# Shaping a minibinder against a Hyphomicrobiales transcriptional regulator

The target was a transcriptional regulator protein from Hyphomicrobiales: MTSQTNMIPAPPISPGDVLRDKFLVNLTQDQLAQAMRVSRFSVNQIVNGRRSLTAEMALRLSKVTSTTCDYWLNLQRAVDVYEARLKLKDELSALEVLRPETPKAELLHDLPED

The starting design was an 87-residue minibinder: SIEEEIALTKKLIAFAEEVAARPGITAFDLNEAEEMKEAFEFLLELLEAAASGELEEVVAGRSEENLEESLEIIEEEAEEFVEKYGQ

Structure prediction before any mutation:
Amino acid sequence: MTSQTNMIPAPPISPGDVLRDKFLVNLTQDQLAQAMRVSRFSVNQIVNGRRSLTAEMALRLSKVTSTTCDYWLNLQRAVDVYEARLKLKDELSALEVLRPETPKAELLHDLPED
Amino acid sequence: SIEEEIALTKKLIAFAEEVAARPGITAFDLNEAEEMKEAFEFLLELLEAAASGELEEVVAGRSEENLEESLEIIEEEAEEFVEKYGQ
């Protein structure tokens, strides 16, 4: 038997956390927004965690910071899943499984013959 | 007054929606209009919370410095946005 508090992991590191801690030590939000050709408010909301990072914003951000788009989207995905897990906690356990996990022995039938 | 600010902000939201609906709008201008609409909706939320005496609940866990910075940005960008599309 587990309590809900014992199963809640720590929040993941967000794109805003990385921006604040790694990139905005040497740049201003205004400089970043100008380079990305987006509004200063959009950058401000991402930094403060009030806006999810979209694919377009991740592409712009990756270009101007010499990082990959996947780097930023993976950070945002972890945040999104974390927040969704909190919202769906009891709902997820009530969902019906339509494709049960395949036993390992059956999966081996599909592998090349030894 | 705060009621006057709320009414103005609602007009700014409607203006951003009108810009976004303009025939032949470029993808760049549409994105700008949608970004400004989101900024005005954020401002409206704060103004309505202030008017109802619930501002501390809405801003719980937020730095006052971060909110002041965000509000200054919205004001500056709203003036630029209205000037750019207001003809």
């Amino acid at each position: 038997m587990t309590s809900q508090t014992n199963m809640i992991p720590a929040p993941p590191i967000s794109p805003g956390d990385v921006l604040r801690d790694k990139f905005l030590v040497n740049l201003t939000q205004d400089q970043l927004a100008q380079a990305m050709r987006v509004s200063r408010f959009s950058v401000n909301q991402i930094v403060n965690g009030r806006r999810s990072l979209t694919a377009e914003m991740a592409l712009r951000l990756s270009k101007v910071t010499s990082t990959t788009c996947d780097y930023w989207l993976n950070l945002q995905r972890a945040v999104d899943v974390y927040e969704a897990r909190l919202k769906l906690k009891d709902e997820l356990s009530a969902l019906e499984v339509l494709r049960p996990e395949t036993p390992k022995a059956e999966l081996l039938h599909d592998l090349p013959e030894d | 007054s705060i009621e006057e600010e709320i009414a103005l902000t609602k007009k700014l939201i409607a203006f951003a929606e009108e810009v976004a609906a303009r025939p032949g709008i470029t993808a760049f201008d549409l994105n700008e209009a949608e970004e400004m609409k989101e900024a005005f909706e954020f401002l409206l939320e704060l103004l309505e919370a202030a008017a109802s005496g619930e501002l501390e609940e809405v801003v719980a866990g937020r730095s006052e410095e971060n909110l002041e910075e965000s509000l200054e940005i919205i004001e500056e960008e709203a003036e630029e946005f209205v000037e750019k599309y207001g003809q």

The site centered on target F41, flanked by the polar S39, S42, N44 and N48 and the positively charged R40, R50 and R51. The binder met it with helices 2 and 4. All structures and effects described here were computed rather than measured, and real binding may differ. Each mutant was made from the best binder so far, the incumbent, and compared with it.

## Helix 2 and the surface around target S39 and F41

The first substitution, E35K, replaced a helix 2 glutamate that hydrogen-bonded to target S39 and S42, including the S39 backbone. Predicted target engagement was reduced relative to the incumbent. The mutant could not be placed reliably, plausibly because lysine cannot accept hydrogen bonds and brings positive charge to an arginine-rich surface.

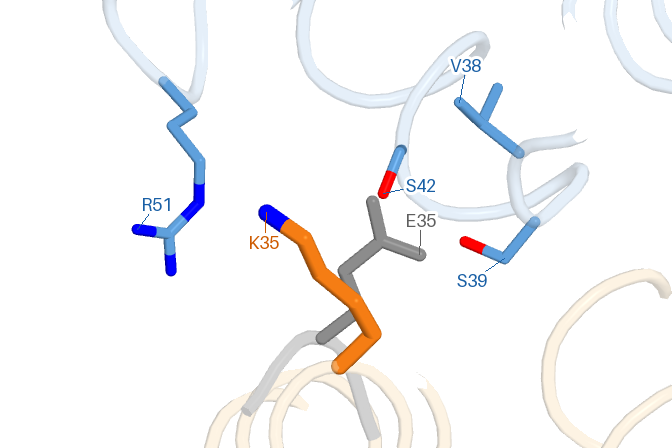
E35K beside target V38, S39, S42 and R51, with the old side chain gray, the new one orange and target residues blue. Only one of the repeated predictions is pictured each time, with dashes for its possible hydrogen bonds; the text follows the consensus of the predictions, so the two can differ.

E35Y and E76Y together changed the same glutamate and one on helix 4 that formed a salt bridge with target R40. The pair was expected to weaken binding. No dependable bound structure emerged. Losing two carboxylates probably mattered, although their shares could not be separated.

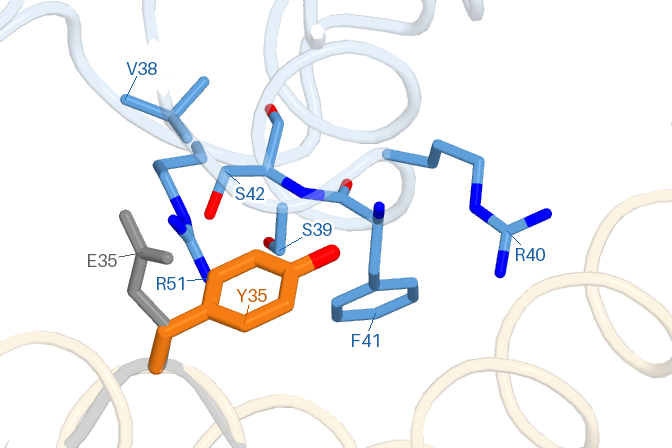
E35Y, laid onto the earlier design's pose, near target S39, R40, F41 and S42.

Next came F42Y with R62Y. Binder F42 rested against target F41 and R50, while the loop residue R62 only grazed that arginine. When modeled, the pair appeared to leave binding about the same, and it was not kept. Y42 touched only target F41, Y62 took up contact with target R50, and binder E35 settled against target S39. A loss and a gain may have canceled.

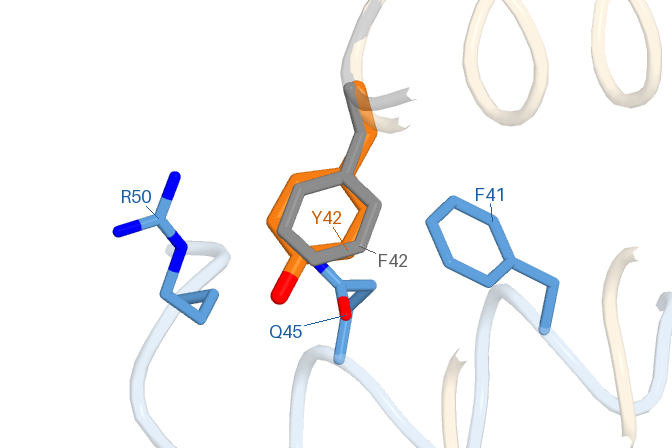
F42Y with target F41, Q45 and R50.

E38Q and A39F altered a glutamate paired with target R51 and an alanine tucked against target F41. The predicted effect was reduced engagement relative to the incumbent. The binding arrangement became uncertain, perhaps through lost charge, crowding by the new ring, or both.

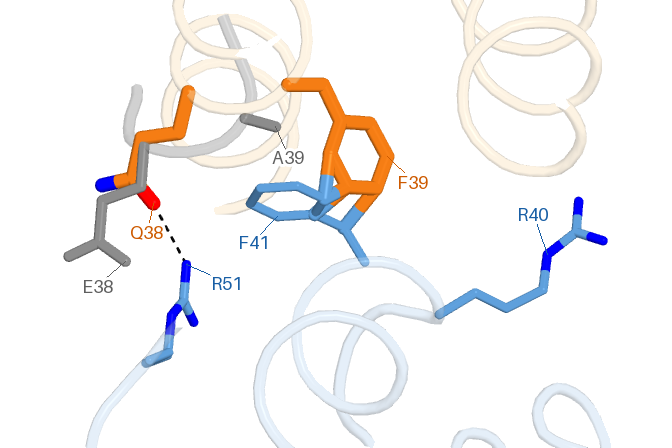
E38Q and A39F near target R40, F41 and R51.

E35T put a small polar residue in place of the glutamate bonded to target S39 and S42. It was expected to weaken binding. No convincing complex formed, suggesting that a short, neutral side chain could not match the carboxylate's reach and charge.

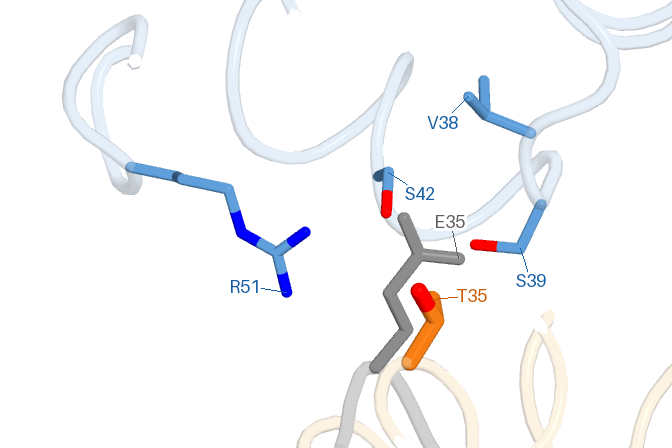
E35T beside target V38, S39, S42 and R51.

N31F replaced a helix 2 asparagine that only brushed target E56. In the model, it appeared to enhance binding, and this mutant became the incumbent. F31 lay against target V38, E56 and R60, and binder E35 gained close contact with target S39. The ring probably covered the valine and the nonpolar stems of the charged residues, a surface asparagine had left largely unused.

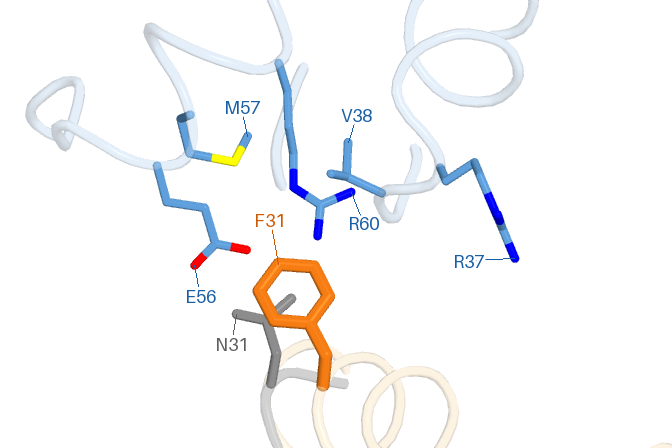
N31F among target R37, V38, E56, M57 and R60.

## The margins at target R37, N48 and R40

F28Y and E35L changed a ring lying on target R37 and the glutamate that met target V38, S39 and S42. Predicted engagement was greatly reduced relative to the incumbent. The mutant had no well-defined placement. Leucine's inability to hydrogen-bond through its side chain fitted the earlier results at position 35, though F28Y may have contributed.

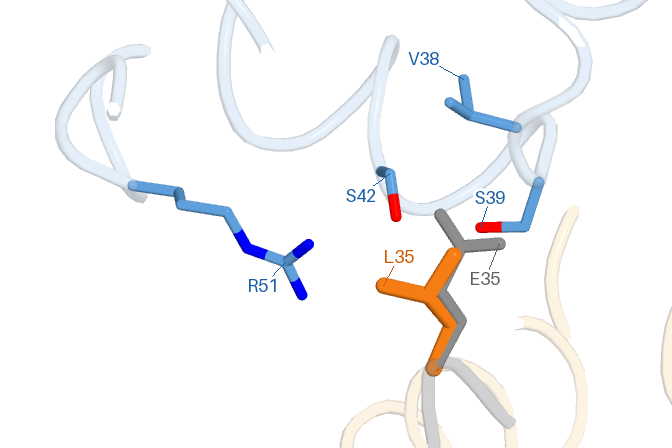
E35L, laid onto the earlier design's pose, with target V38, S39, S42 and R51.

N66Q lengthened a helix 4 amide that sat against target N48. It was expected to weaken binding. Q66 kept that contact, but target R50 lost both its packing with binder F42 and its hydrogen bond to binder S70. The extra methylene may have disturbed the neighboring fit.

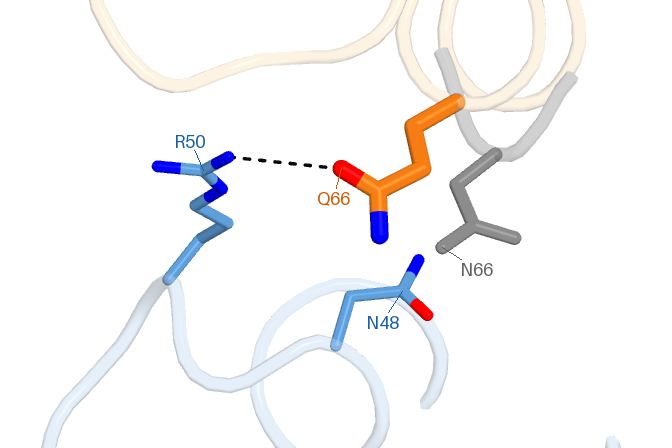
N66Q beside target N48 and R50.

F28E with E35Y revisited the ring on target R37 and the glutamate at target S39 and S42. As modeled, the combination appeared to impair binding severely. No trustworthy complex was found. An acid at position 28 apparently could not make up for losing the one at 35.

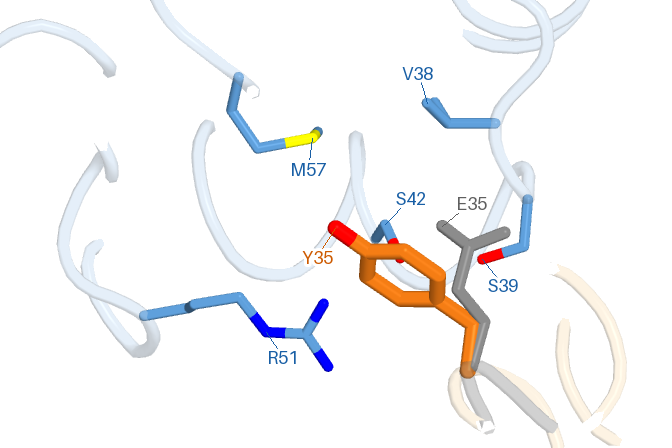
E35Y, laid onto the earlier design's pose, near target V38, S39, S42 and M57.

F28N and F42N exchanged two rings for small amides, the first at target R37 and the second at target F41 and R50. The computed effect on engagement was a reduction. N28 hardly reached target R37, and N42 shifted to target R51. Binder N66 gained a backbone hydrogen bond with target R50, and binder S70 met target F41 and Q45, but binder F31 and E69 lost target E56 and N44, respectively. The new contacts seemingly did not repay those lost.

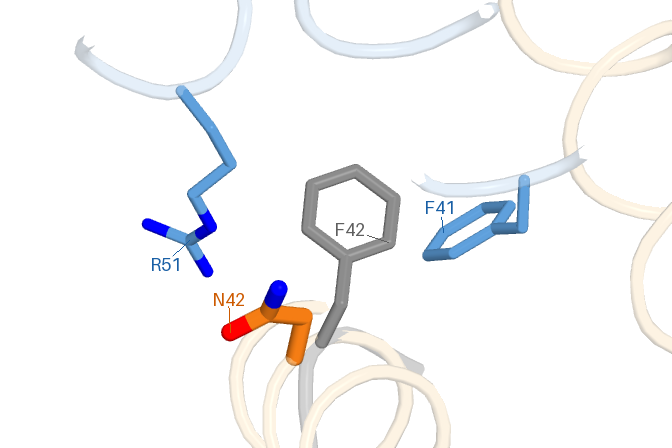
F42N with target F41 and R51, the old binder laid onto the new pose.

E76W and E80Q replaced two helix 4 glutamates, both salt-bridged to target R40. They were expected to weaken binding greatly. The binder's position became unclear, consistent with that arginine needing acidic partners, although tryptophan's bulk could also have interfered.

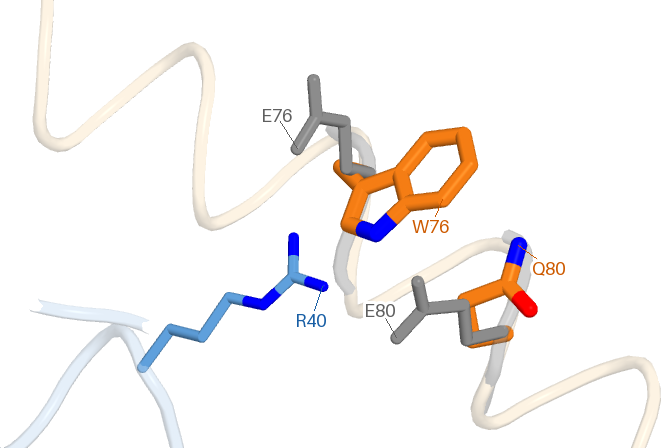
E76W and E80Q around target R40.

## The loop and helices facing target R50 and R51

F28E returned alongside R62W. Binder F28 leaned on target R37, whereas binder R62 had no lasting partner on the target. The modeled pair appeared to enhance binding greatly, and both substitutions entered the incumbent. W62 lay against target R50, while E28 made no stable contact. An indole suits arginine's flat, charged group, and both changes made the binder more negative opposite a positive site. Either effect could have helped.

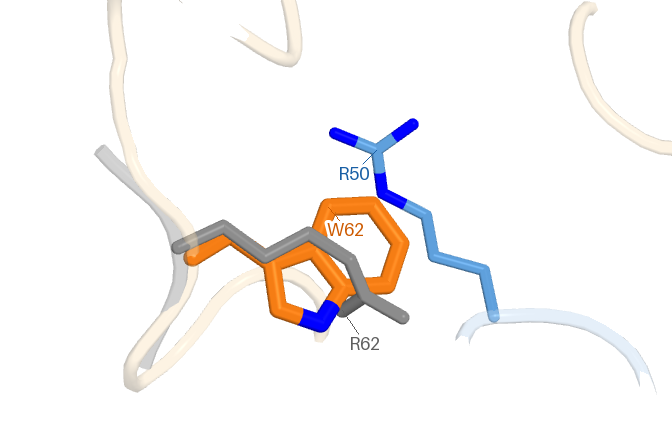
R62W beside target R50.

W62E then swapped the tryptophan on target R50 for glutamate. Predicted engagement fell far below the incumbent's. The mutant could not be docked with confidence, even with E28 retained. This suggested that position 62 needed a broad ring more than a complementary charge.

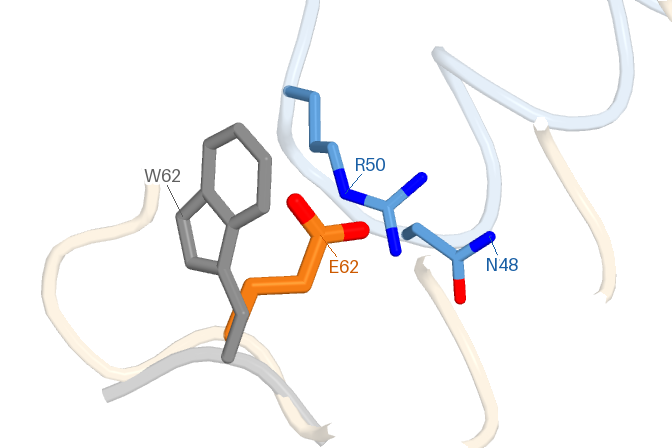
W62E, laid onto the earlier design's pose, near target N48 and R50.

E38Q, now alone, neutralized the glutamate salt-bridged to target R51. It was expected to weaken binding. Q38 still hydrogen-bonded to that arginine, so here the charge itself probably counted.

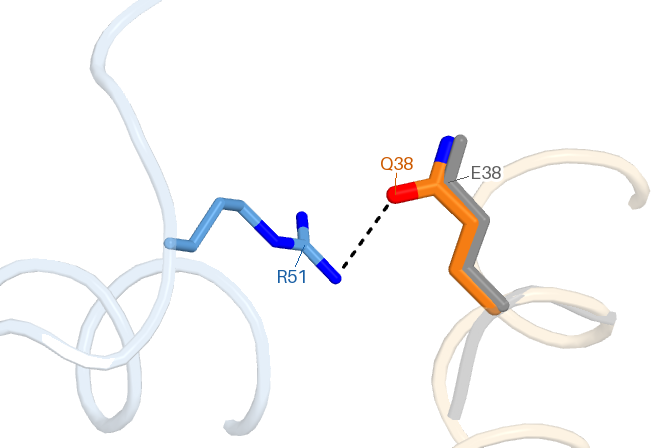
E38Q facing target R51.

F42Y, also alone this time, added a hydroxyl to the ring nestled against target F41, Q45 and R50. In the model, it appeared to impair binding sharply. Y42 retained target F41 and Q45 but again lost R50, and binder N66 lost a hydrogen bond it had been making to target N48. The hydroxyl may have fitted poorly among the surrounding side chains.

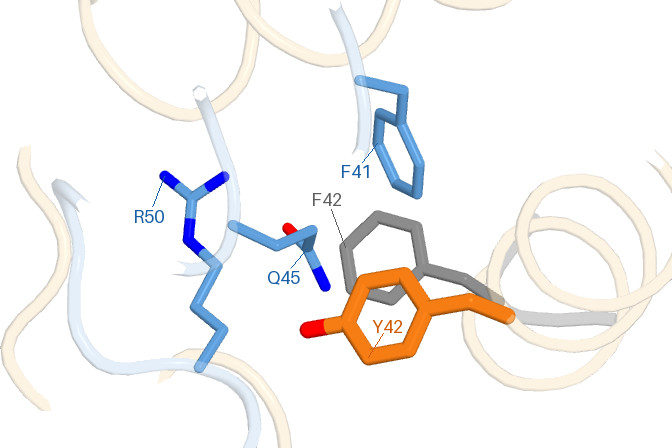
F42Y among target F41, Q45 and R50.

## Both helices around target F41

F42Y was then combined with S70L. Binder F42 touched target F41, Q45 and R50, and binder S70 hydrogen-bonded to target N44 and R50. Predicted engagement improved relative to the incumbent, and both substitutions were carried forward.

The contacts lost with F42Y alone were still missing, and L70 traded serine's hydrogen bonds for contact with target F41. Because this mutant differed from the previous one only by S70L, leucine accounted for the turnaround, probably by burying more of the target's ring. Whether it would have helped beside F42 was untested.

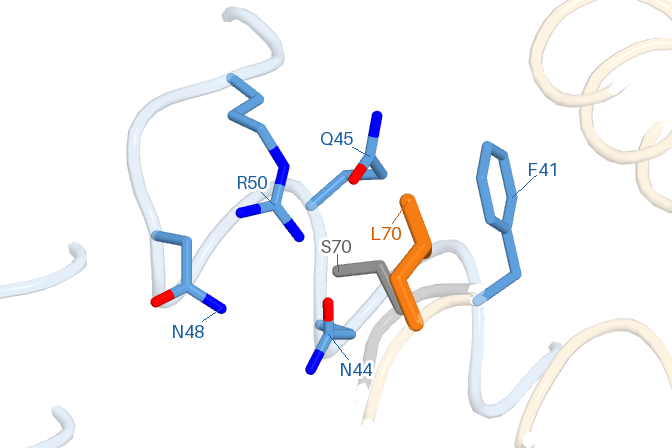
S70L near target F41, N44, Q45, N48 and R50.

E35I and L70H changed the glutamate bonded to target S39 and S42 and the leucine on target F41. The pair was expected to weaken binding greatly. No reliable arrangement emerged. The likely problems were a nonpolar residue at a hydrogen-bonding site and a more polar one at a hydrophobic contact.

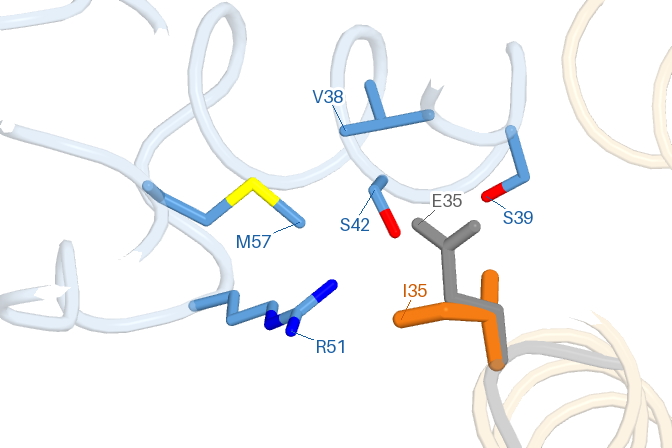
E35I, laid onto the earlier design's pose, with target V38, S39, S42 and R51.

E38D and L70A shortened two side chains that touched target F41, the glutamate also pairing with target R51. As modeled, they appeared to impair binding severely. The complex was poorly defined. Aspartate preserved the charge, so lost reach or lost cover over the target's ring was a plausible cause.

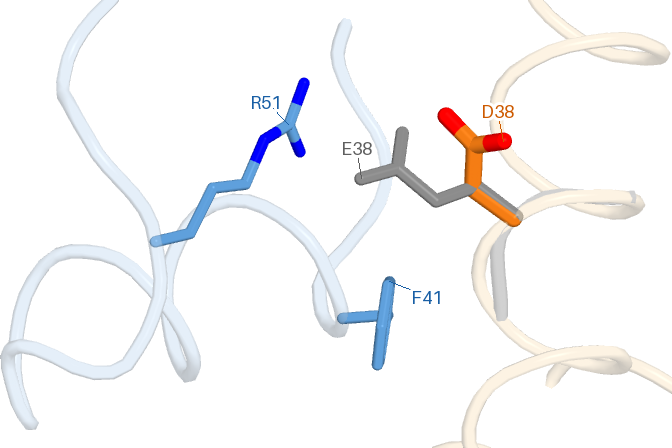
E38D, laid onto the earlier design's pose, beside target F41 and R51.

A39L came with E77K. Binder A39 sat against target F41, while binder E77 touched target S39, formed a salt bridge with target R40 and hydrogen-bonded to the target backbone at R40 and F41. Predicted engagement was greatly reduced relative to the incumbent. The model gave no secure placement. Lysine could have broken that network and repelled the arginine, while leucine may have lacked room.

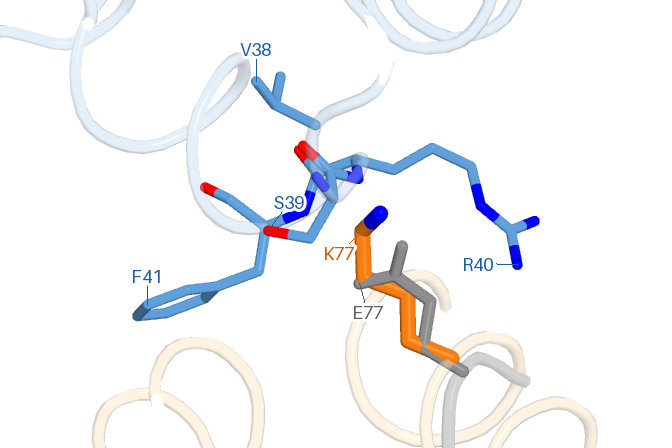
E77K, laid onto the earlier design's pose, near target V38, S39, R40 and F41.

## The whole interface

The best design carried F28E, N31F, F42Y, R62W and S70L. It was predicted to bind far better than the starting design, with a confidently modeled interface.

Its sequence was: SIEEEIALTKKLIAFAEEVAARPGITAEDLFEAEEMKEAFEYLLELLEAAASGELEEVVAGWSEENLEELLEIIEEEAEEFVEKYGQ

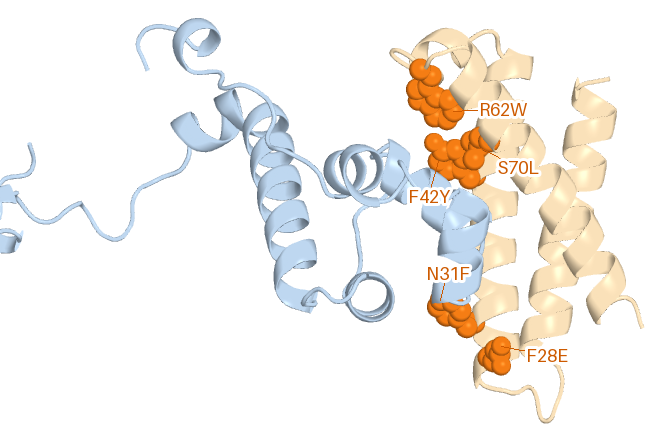
The final complex, with the target pale blue, the binder pale orange and side chains that differed from the start as orange spheres.

The predictions favored a hydrophobic center around target F41, built from binder A39, Y42, L70, I73 and I74. Tyrosine at 42 was part of a gain only alongside leucine at 70, so those positions were best judged together. Aromatic residues extended the interface, with F31 on target V38, E56 and R60, and W62 on target R50.

Around that center, the predictions favored glutamates: E35 for target S39 and S42, E38 for target R51, and E76, E77 and E80 for target R40, although that trio was changed only in double mutants. Binder E69 supplied a hydrogen bond to target N44 but was never varied.

The changes to avoid, by the same predictions, were replacing E35, neutralizing E38, lengthening N66 and exchanging W62 for an acid. Paired substitutions also argued, less directly, against enlarging A39, putting a small amide at 42, making L70 smaller or more polar, and removing the acids around target R40.